The starting design is a nanobody against the Primase C-terminal 2 domain-containing protein from Nocardia. It lies across a mostly helical surface, using framework residues as well as all three CDRs. The structures and outcomes described here all come from computer modelling, and none has been tested in the lab.

Target: MTHDEVISVLQTAATYDGRKPADSLIDAWTQAAWRAGWSYDDALDAVHQHYSASTDWIMPGHVTKLIRTGGNSPQWQE

Starting design: EVQLVESGGGVVQPGGSLRLSCAASGSVGSITAMAWYRQAPGKQRELVALIFSNGNIISADSVKGRFTISRVNAKDTVYLQMNSLRPEDTALYYCYMHIRRRSSHYFYWGQGTLVTVSS

This is the structural model for those sequences.
């Protein structure tokens, strides 16, 4: 995932939560995306999925968790 | 309009060194990040190294200890010093810059400079 794609993911999150992506926030998400090996499509889908079910501010850990579990954090019925 | 001009690519033997440079031309705003990416034939474009405006660096594990990214803000220029080159470093190397103007984000890519490592 390229640096410009990280910014696009963060801008998508900002559409939901109204955060302003300051340079330090962009840098932190760039680090997180690199360490976790996100793909652009998976990260973007994780942002939409998170905000479809939660009012919590999305953090990189939410994205990584959603990518790893296919978007189902606790699955008590299965 | 901003254009990125890459230089320093070429053919080198294994164990050799090259220094890539990339300069932004035109009316440049605030450059917040500079990077080098590479793409070998049949492979996806991958990050080589990125330097943030605060000087923090991300590097691919495959180049750590061999490649050094640096920037000179006064010249809007980013460098990649490549040492101990290996045949697997053969790729087209792309310069990337993220530029902010007011609240707008602009992304620029160079056309690429070829690095060939072969005996």
């Amino acid at each position: 995932m390229t640096h410009d794609e990280v910014i696009s993911v963060l801008q998508t999150a900002a559409t939901y939560d109204g955060r302003k992506p300051a340079d330090s926030l962009i840098d932190a998400w760039t680090q997180a995306a690199w360490r976790a090996g996100w793909s652009y499509d998976d990260a973007l889908d994780a942002v939409h999925q998170h905000y479809s079910a939660s009012t919590d501010w999305i953090m990189p850990g939410h994205v990584t968790k959603l990518i790893r579990t296919g978007g189902n954090s606790p699955q008590w019925q299965e | 309009e901003v254009q990125l001009v890459e230089s320093g690519g070429g053919v080198v033997q294994p164990g050799g060194s090259l220094r890539l440079s990339c300069a932004a031309s035109g009316s440049v705003g605030s450059i917040t990040a500079m990077a080098w990416y590479r793409q070998a034939p049949g492979k996806q474009r991958e990050l080589v190294a990125l330097i943030f405006s605060n000087g923090n660096i991300i590097s691919a594990d495959s180049v750590k200890g061999r490649f050094t990214i640096s920037r000179v803000n006064a010249k809007d220029t980013v460098y990649l010093q490549m040492n101990s080159l290996r045949p697997e470093d053969t790729a087209l190397y792309y310069c990337y810059m993220h530029i902010r103007r007011r609240s707008s984000h602009y992304f620029y890519w160079g056309q690429g400079t070829l690095v060939t490592v072969s005996s």

Numbering is sequential along each chain, not by an antibody scheme. The binder's framework and CDR3 surround target T2, H3, D4 and I7, while CDR2 covers target D27, T30, Q31 and W34. Between these patches, binder T32 and R100 meet target D23. Every mutation below is in the binder, and the starting design is the first running best.

The first design is A33H/F107T. A33 in CDR1 rests against target H3, and F107 in CDR3 lies over target D4 and I7. By the model, this design is far less likely to bind, with no reliable placement on the target. Histidine may crowd H3, or threonine may be too short to cover I7. The starting design stays.

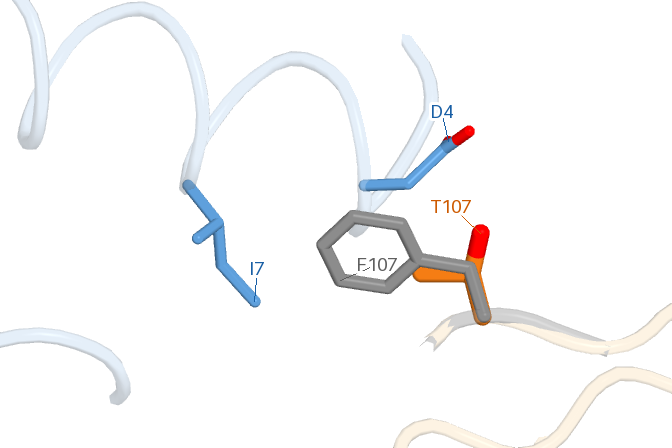
F107T beside target D4 and I7, overlaid on the earlier pose, with the old side chain gray, the new one orange and target residues blue. In every panel, a dashed line is a polar contact in that particular model; the discussion ignores those that don't recur across predictions.

Next is F52L, in CDR2, where the phenylalanine touches target D27, T30 and Q31. Predicted affinity rises, and this becomes the running best. Leucine keeps D27 and T30, while neighbouring S53 gains contact with target D23 and hydrogen bonds to D27, one through the backbone. Binder T32 loosens its contact with D23. The smaller hydrophobic side chain probably lets the loop settle closer to the helix.

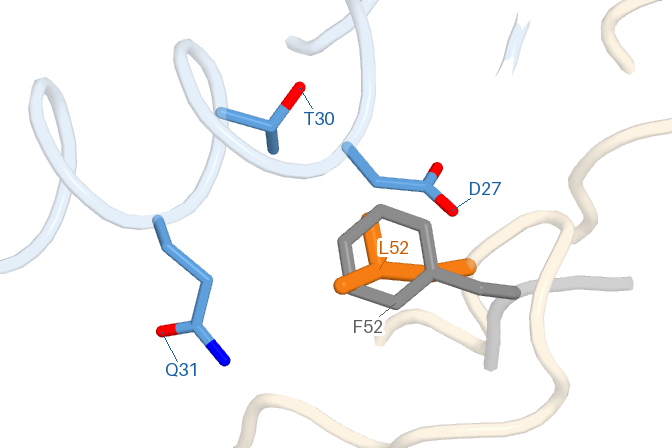
F52L with target D27, T30 and Q31.

A33I/F107Y enlarges A33, which now only grazes target H3, and adds a hydroxyl to the ring over target D4 and I7. The model rates it less likely to bind than the running best. I33 makes fuller contact with H3 and Y107 keeps both partners, but S53 loses target D23. Extra bulk may nudge CDR2 out of place, though either mutation could be responsible.

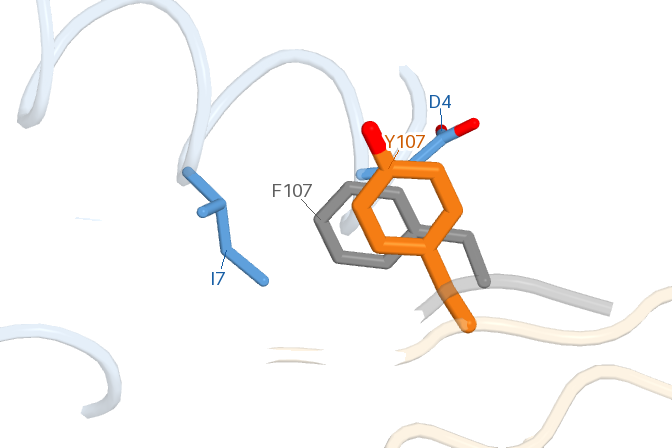
F107Y with target D4 and I7.

S59D puts a negative charge on a CDR2 position that just brushes target W34. Predicted affinity is about the same, so the running best stays. Aspartate is as marginal to the interface as serine, which likely explains the indifference.

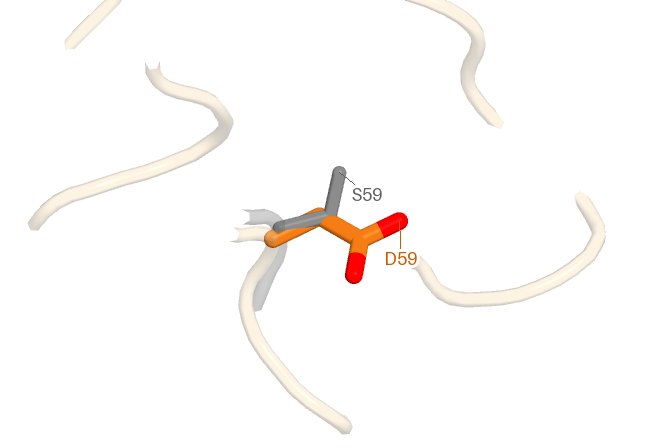
S59D, with no target residue near enough to be drawn.

One position back, I58F replaces an isoleucine nestled against target T30, Q31 and W34. Predicted affinity falls sharply, and the model cannot settle on a complex. With only one mutation, the blame is clear. A ring next to tryptophan can be favorable, but this space seems to fit a compact, branched side chain better.

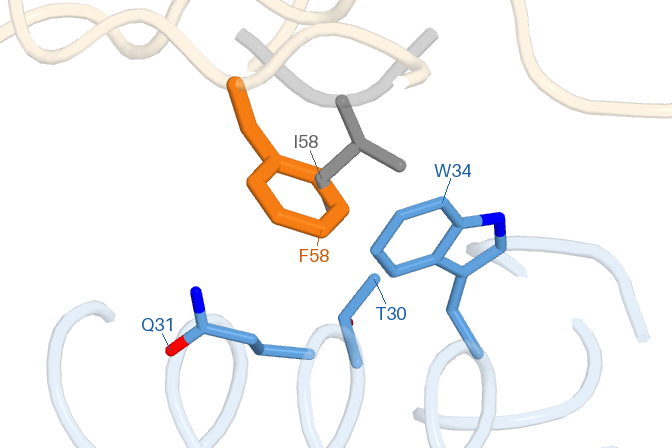
I58F with target T30, Q31 and W34.

S53L/I58T changes that same isoleucine along with the serine that touches target D23 and hydrogen bonds to D27. The result is much less likely to bind, by the model, and has no dependable pose. Leucine cannot make a side-chain hydrogen bond, and threonine offers W34 less hydrophobic surface, so both are plausible causes.

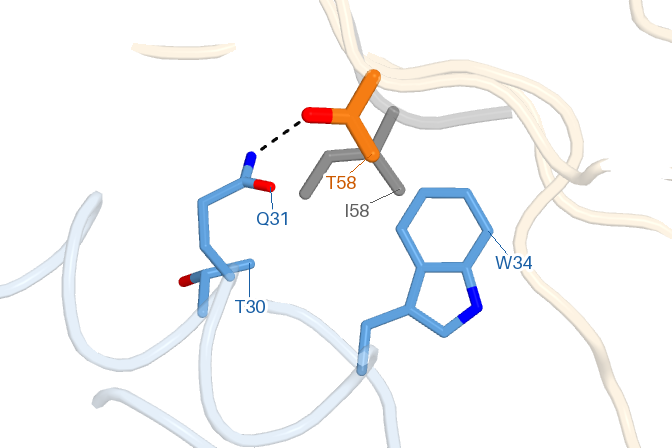
I58T with target T30, Q31 and W34.

Y96D/H105I moves to CDR3. Y96 lies against target H3 and D4, hydrogen bonding to H3 and to the backbone of D4, while H105 lightly touches target I7, Q11, P21 and I26. Predicted affinity drops a long way, and the binding mode becomes uncertain. Aspartate at 96 removes the ring and could repel D4, although the mutation at 105 may matter just as much.

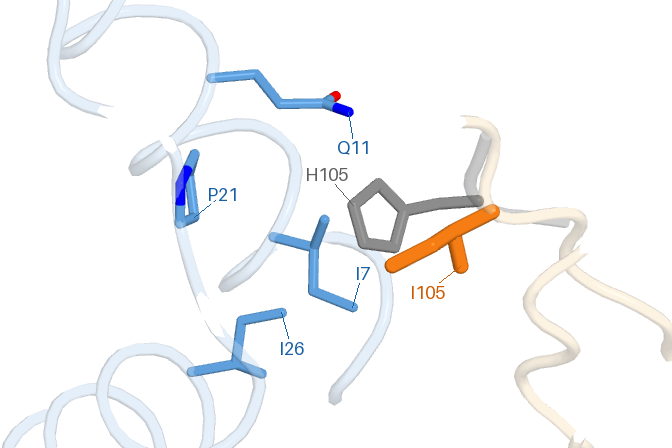
H105I overlaid on the earlier pose, with target I7, Q11, P21 and I26.

T32S/R100S alters two residues facing target D23. T32 only skims it, and R100 forms a salt bridge with it. The model finds this design more likely to bind, making it the new running best. Both serines hydrogen bond to D23, and H105 gains a hydrogen bond to the backbone of target P21. Two short donors may suit this aspartate better than one long, flexible arginine, but their separate contributions are unknown.

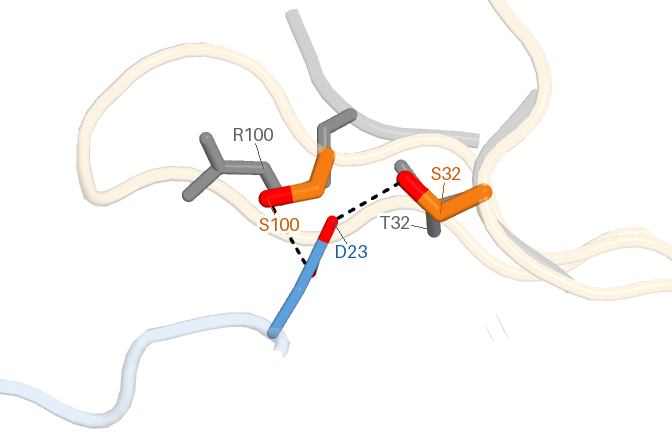
T32S and R100S with target D23.

L52A/S100A trims the leucine on target D27 and T30 and the serine bonded to target D23. Predicted affinity falls steeply, with no trustworthy pose to inspect. Presumably the binder misses the leucine's bulk, the serine's hydroxyl, or both.

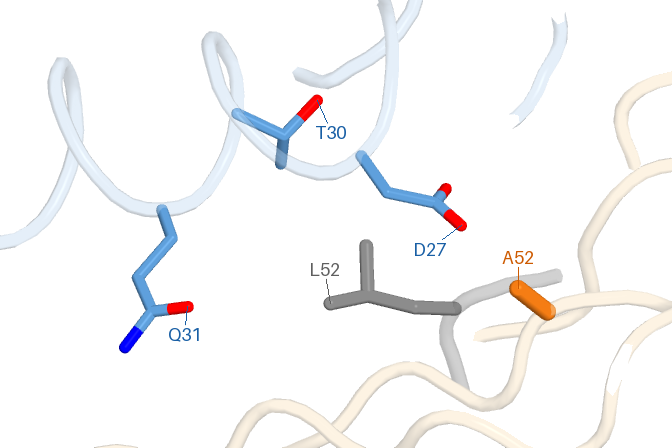
L52A with target D27, T30 and Q31.

I58T/S103A pairs threonine at the site against target T30, Q31 and W34 with a change to a CDR3 serine that grazes target K20. By the model, binding is far less likely, and the nanobody finds no definite position. Since S103 makes so little contact and I58T has now appeared in two large losses, threonine is the stronger suspect.

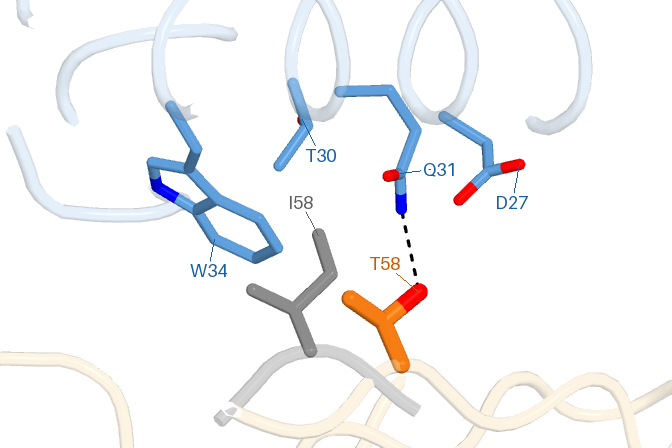
I58T with target D27, T30, Q31 and W34.

I58V/S103G shortens the same two residues, the one beside target W34 and the one near target K20. Predicted affinity falls relative to the running best. A pose survives, with V58 touching W34 but not T30 or Q31, and G103 making no lasting contact. Valine seems to underfill the site, though glycine could also be loosening CDR3.

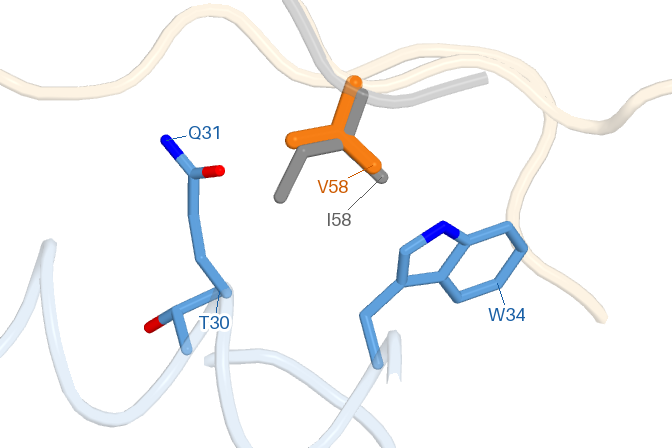
I58V with target T30, Q31 and W34.

H105I is then tried alone. In the running best, this histidine leans on target I7 and hydrogen bonds to the backbone of P21. The design is far less likely to bind according to the model, which cannot place it with any certainty. Isoleucine might suit I7, but its side chain cannot hydrogen bond, suggesting that this spot needs a polar ring more than added hydrophobicity.

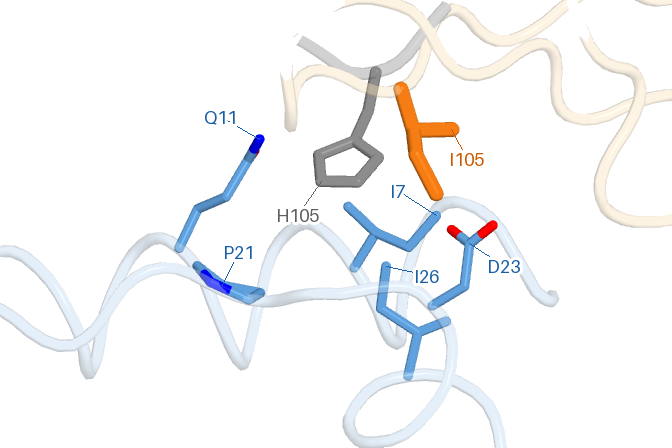
H105I overlaid on the earlier pose, with target I7, Q11, P21, D23 and I26.

L52K/S100D introduces charges in place of the leucine against target D27 and T30 and the serine bonded to target D23. Predicted affinity plunges, and no clear binding mode emerges. D100 would face another carboxylate. K52 could in principle pair with D27, but may pay too much for partial burial.

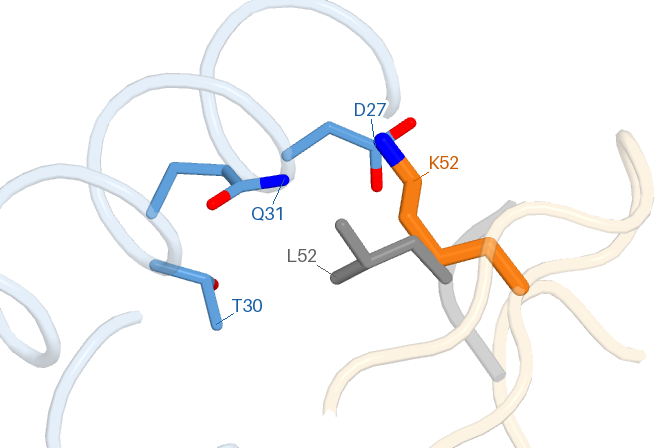
L52K overlaid on the earlier pose, with target D27, T30 and Q31.

N54S changes a CDR2 residue that makes a backbone hydrogen bond with target D27. The model sees essentially no difference in the likelihood of binding, and the running best is kept. Serine preserves the bond, which probably depends little on the side chain. I58 loses contact with target T30 at no evident cost.

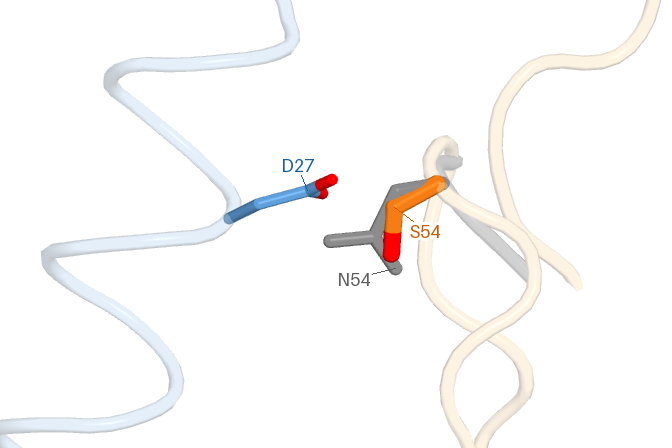
N54S with target D27.

L52T/S53D replaces the leucine over target D27 and T30 and the adjacent serine, which touches D23 and bonds to D27. This design is much less likely to bind, by the model, and its pose is unresolved. D53 would bring a negative charge up to two target aspartates, and T52 may cover the helix poorly.

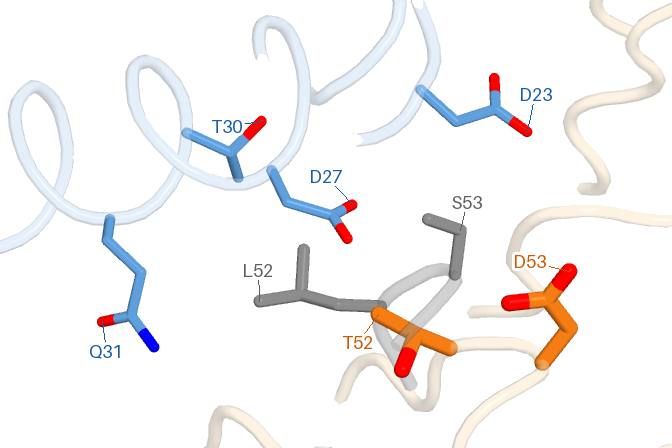
L52T and S53D overlaid on the earlier pose, with target D23, D27, T30 and Q31.

S103D/F107R puts charges at two CDR3 positions. S103 sits at the edge of target K20, and F107 covers target D4 and I7. Predicted affinity rises, and the pair is carried into the running best. D103 forms a salt bridge with K20. R107 keeps contact with D4 and I7 while adding a salt bridge to D4 and a hydrogen bond to its backbone, and elsewhere I58 slips off target T30. Arginine's long stem apparently stands in for the ring while its tip matches the nearby charge, although neither mutation is tested alone.

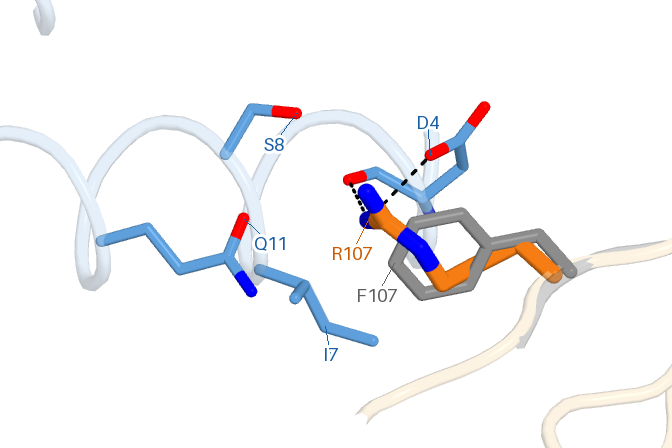
F107R with target D4, I7, S8 and Q11.

L52S/S59N changes the leucine, now touching target D27, T30 and Q31, and the serine that brushes target W34. A large fall in predicted affinity follows, leaving no credible pose. Position 59 tolerated aspartate earlier, so the loss of leucine is the likelier cause.

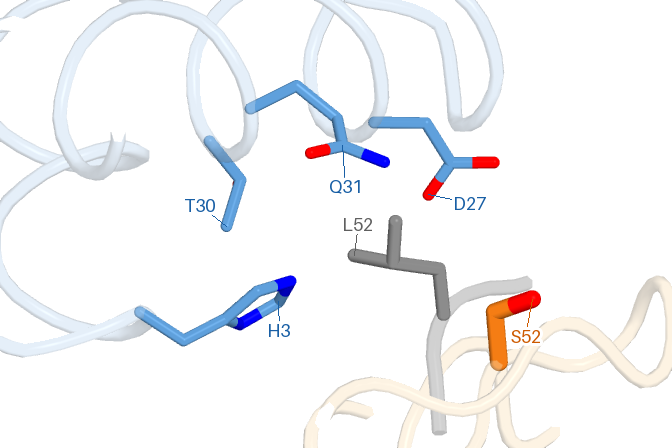
L52S overlaid on the earlier pose, with target H3, D27, T30 and Q31.

S59Y/Y96W places larger aromatics at the peripheral serine near target W34 and at the tyrosine bonded to target H3 and D4. The model makes this design far less likely to bind and gives it no firm placement. Tryptophan lacks tyrosine's hydroxyl and may be too wide here, though a clash from Y59 cannot be excluded.

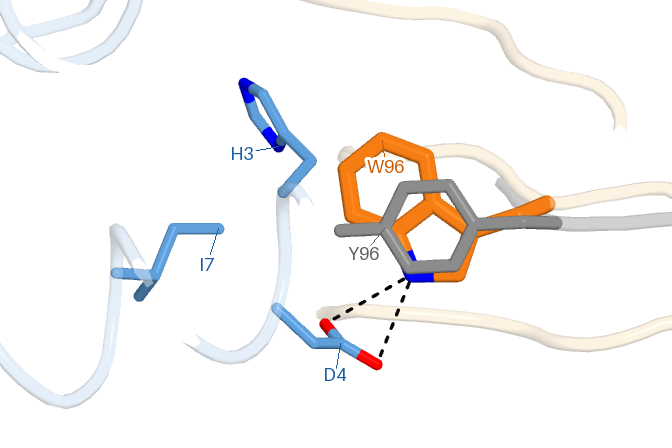
Y96W with target H3, D4 and I7.

The best design overall carries T32S/F52L/R100S/S103D/F107R. By the model, it is far more likely to bind than the starting design, and its interface is predicted with confidence.

Final design: EVQLVESGGGVVQPGGSLRLSCAASGSVGSISAMAWYRQAPGKQRELVALILSNGNIISADSVKGRFTISRVNAKDTVYLQMNSLRPEDTALYYCYMHISRRDSHYRYWGQGTLVTVSS

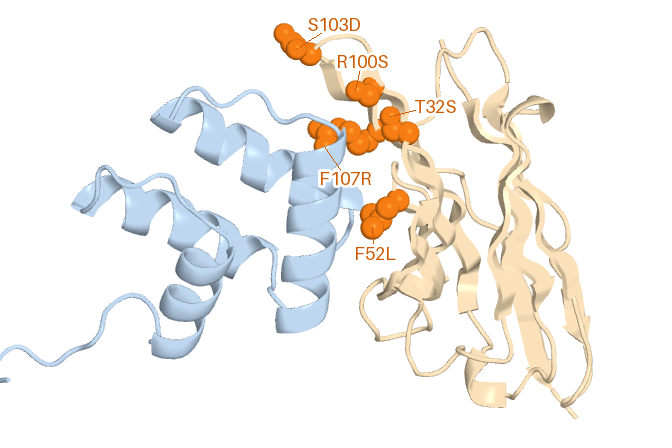
The final complex, with the target pale blue, the binder pale orange and the side chains that differ from the start as orange spheres.

The predictions favor a binder that encloses target T2, H3, D4 and I7 with Y37, Y96, H98 and W109, keeping alanine at 33 and a hydrogen-bonding histidine at 105. Along the other helix, they favor medium-sized hydrophobic residues, with leucine at 52 over target D27, T30 and Q31, and isoleucine at 58 joining framework L47 at target W34. The acidic pair, target D23 and D27, is best served by small hydrogen-bond donors, namely serines at 32, 53 and 100. Charges are favored where they meet an opposite one, with D103 at target K20 and R107 at target D4.

Positions 54 and 59 each tolerate the small polar swap tried there alone. The clearest things to avoid are phenylalanine at 58 and isoleucine at 105. On the weaker evidence of paired mutations, the predictions also argue against small or polar residues at 52, a shorter side chain at 58, bulk at 33, replacing Y96, and acidic residues facing the target's aspartates.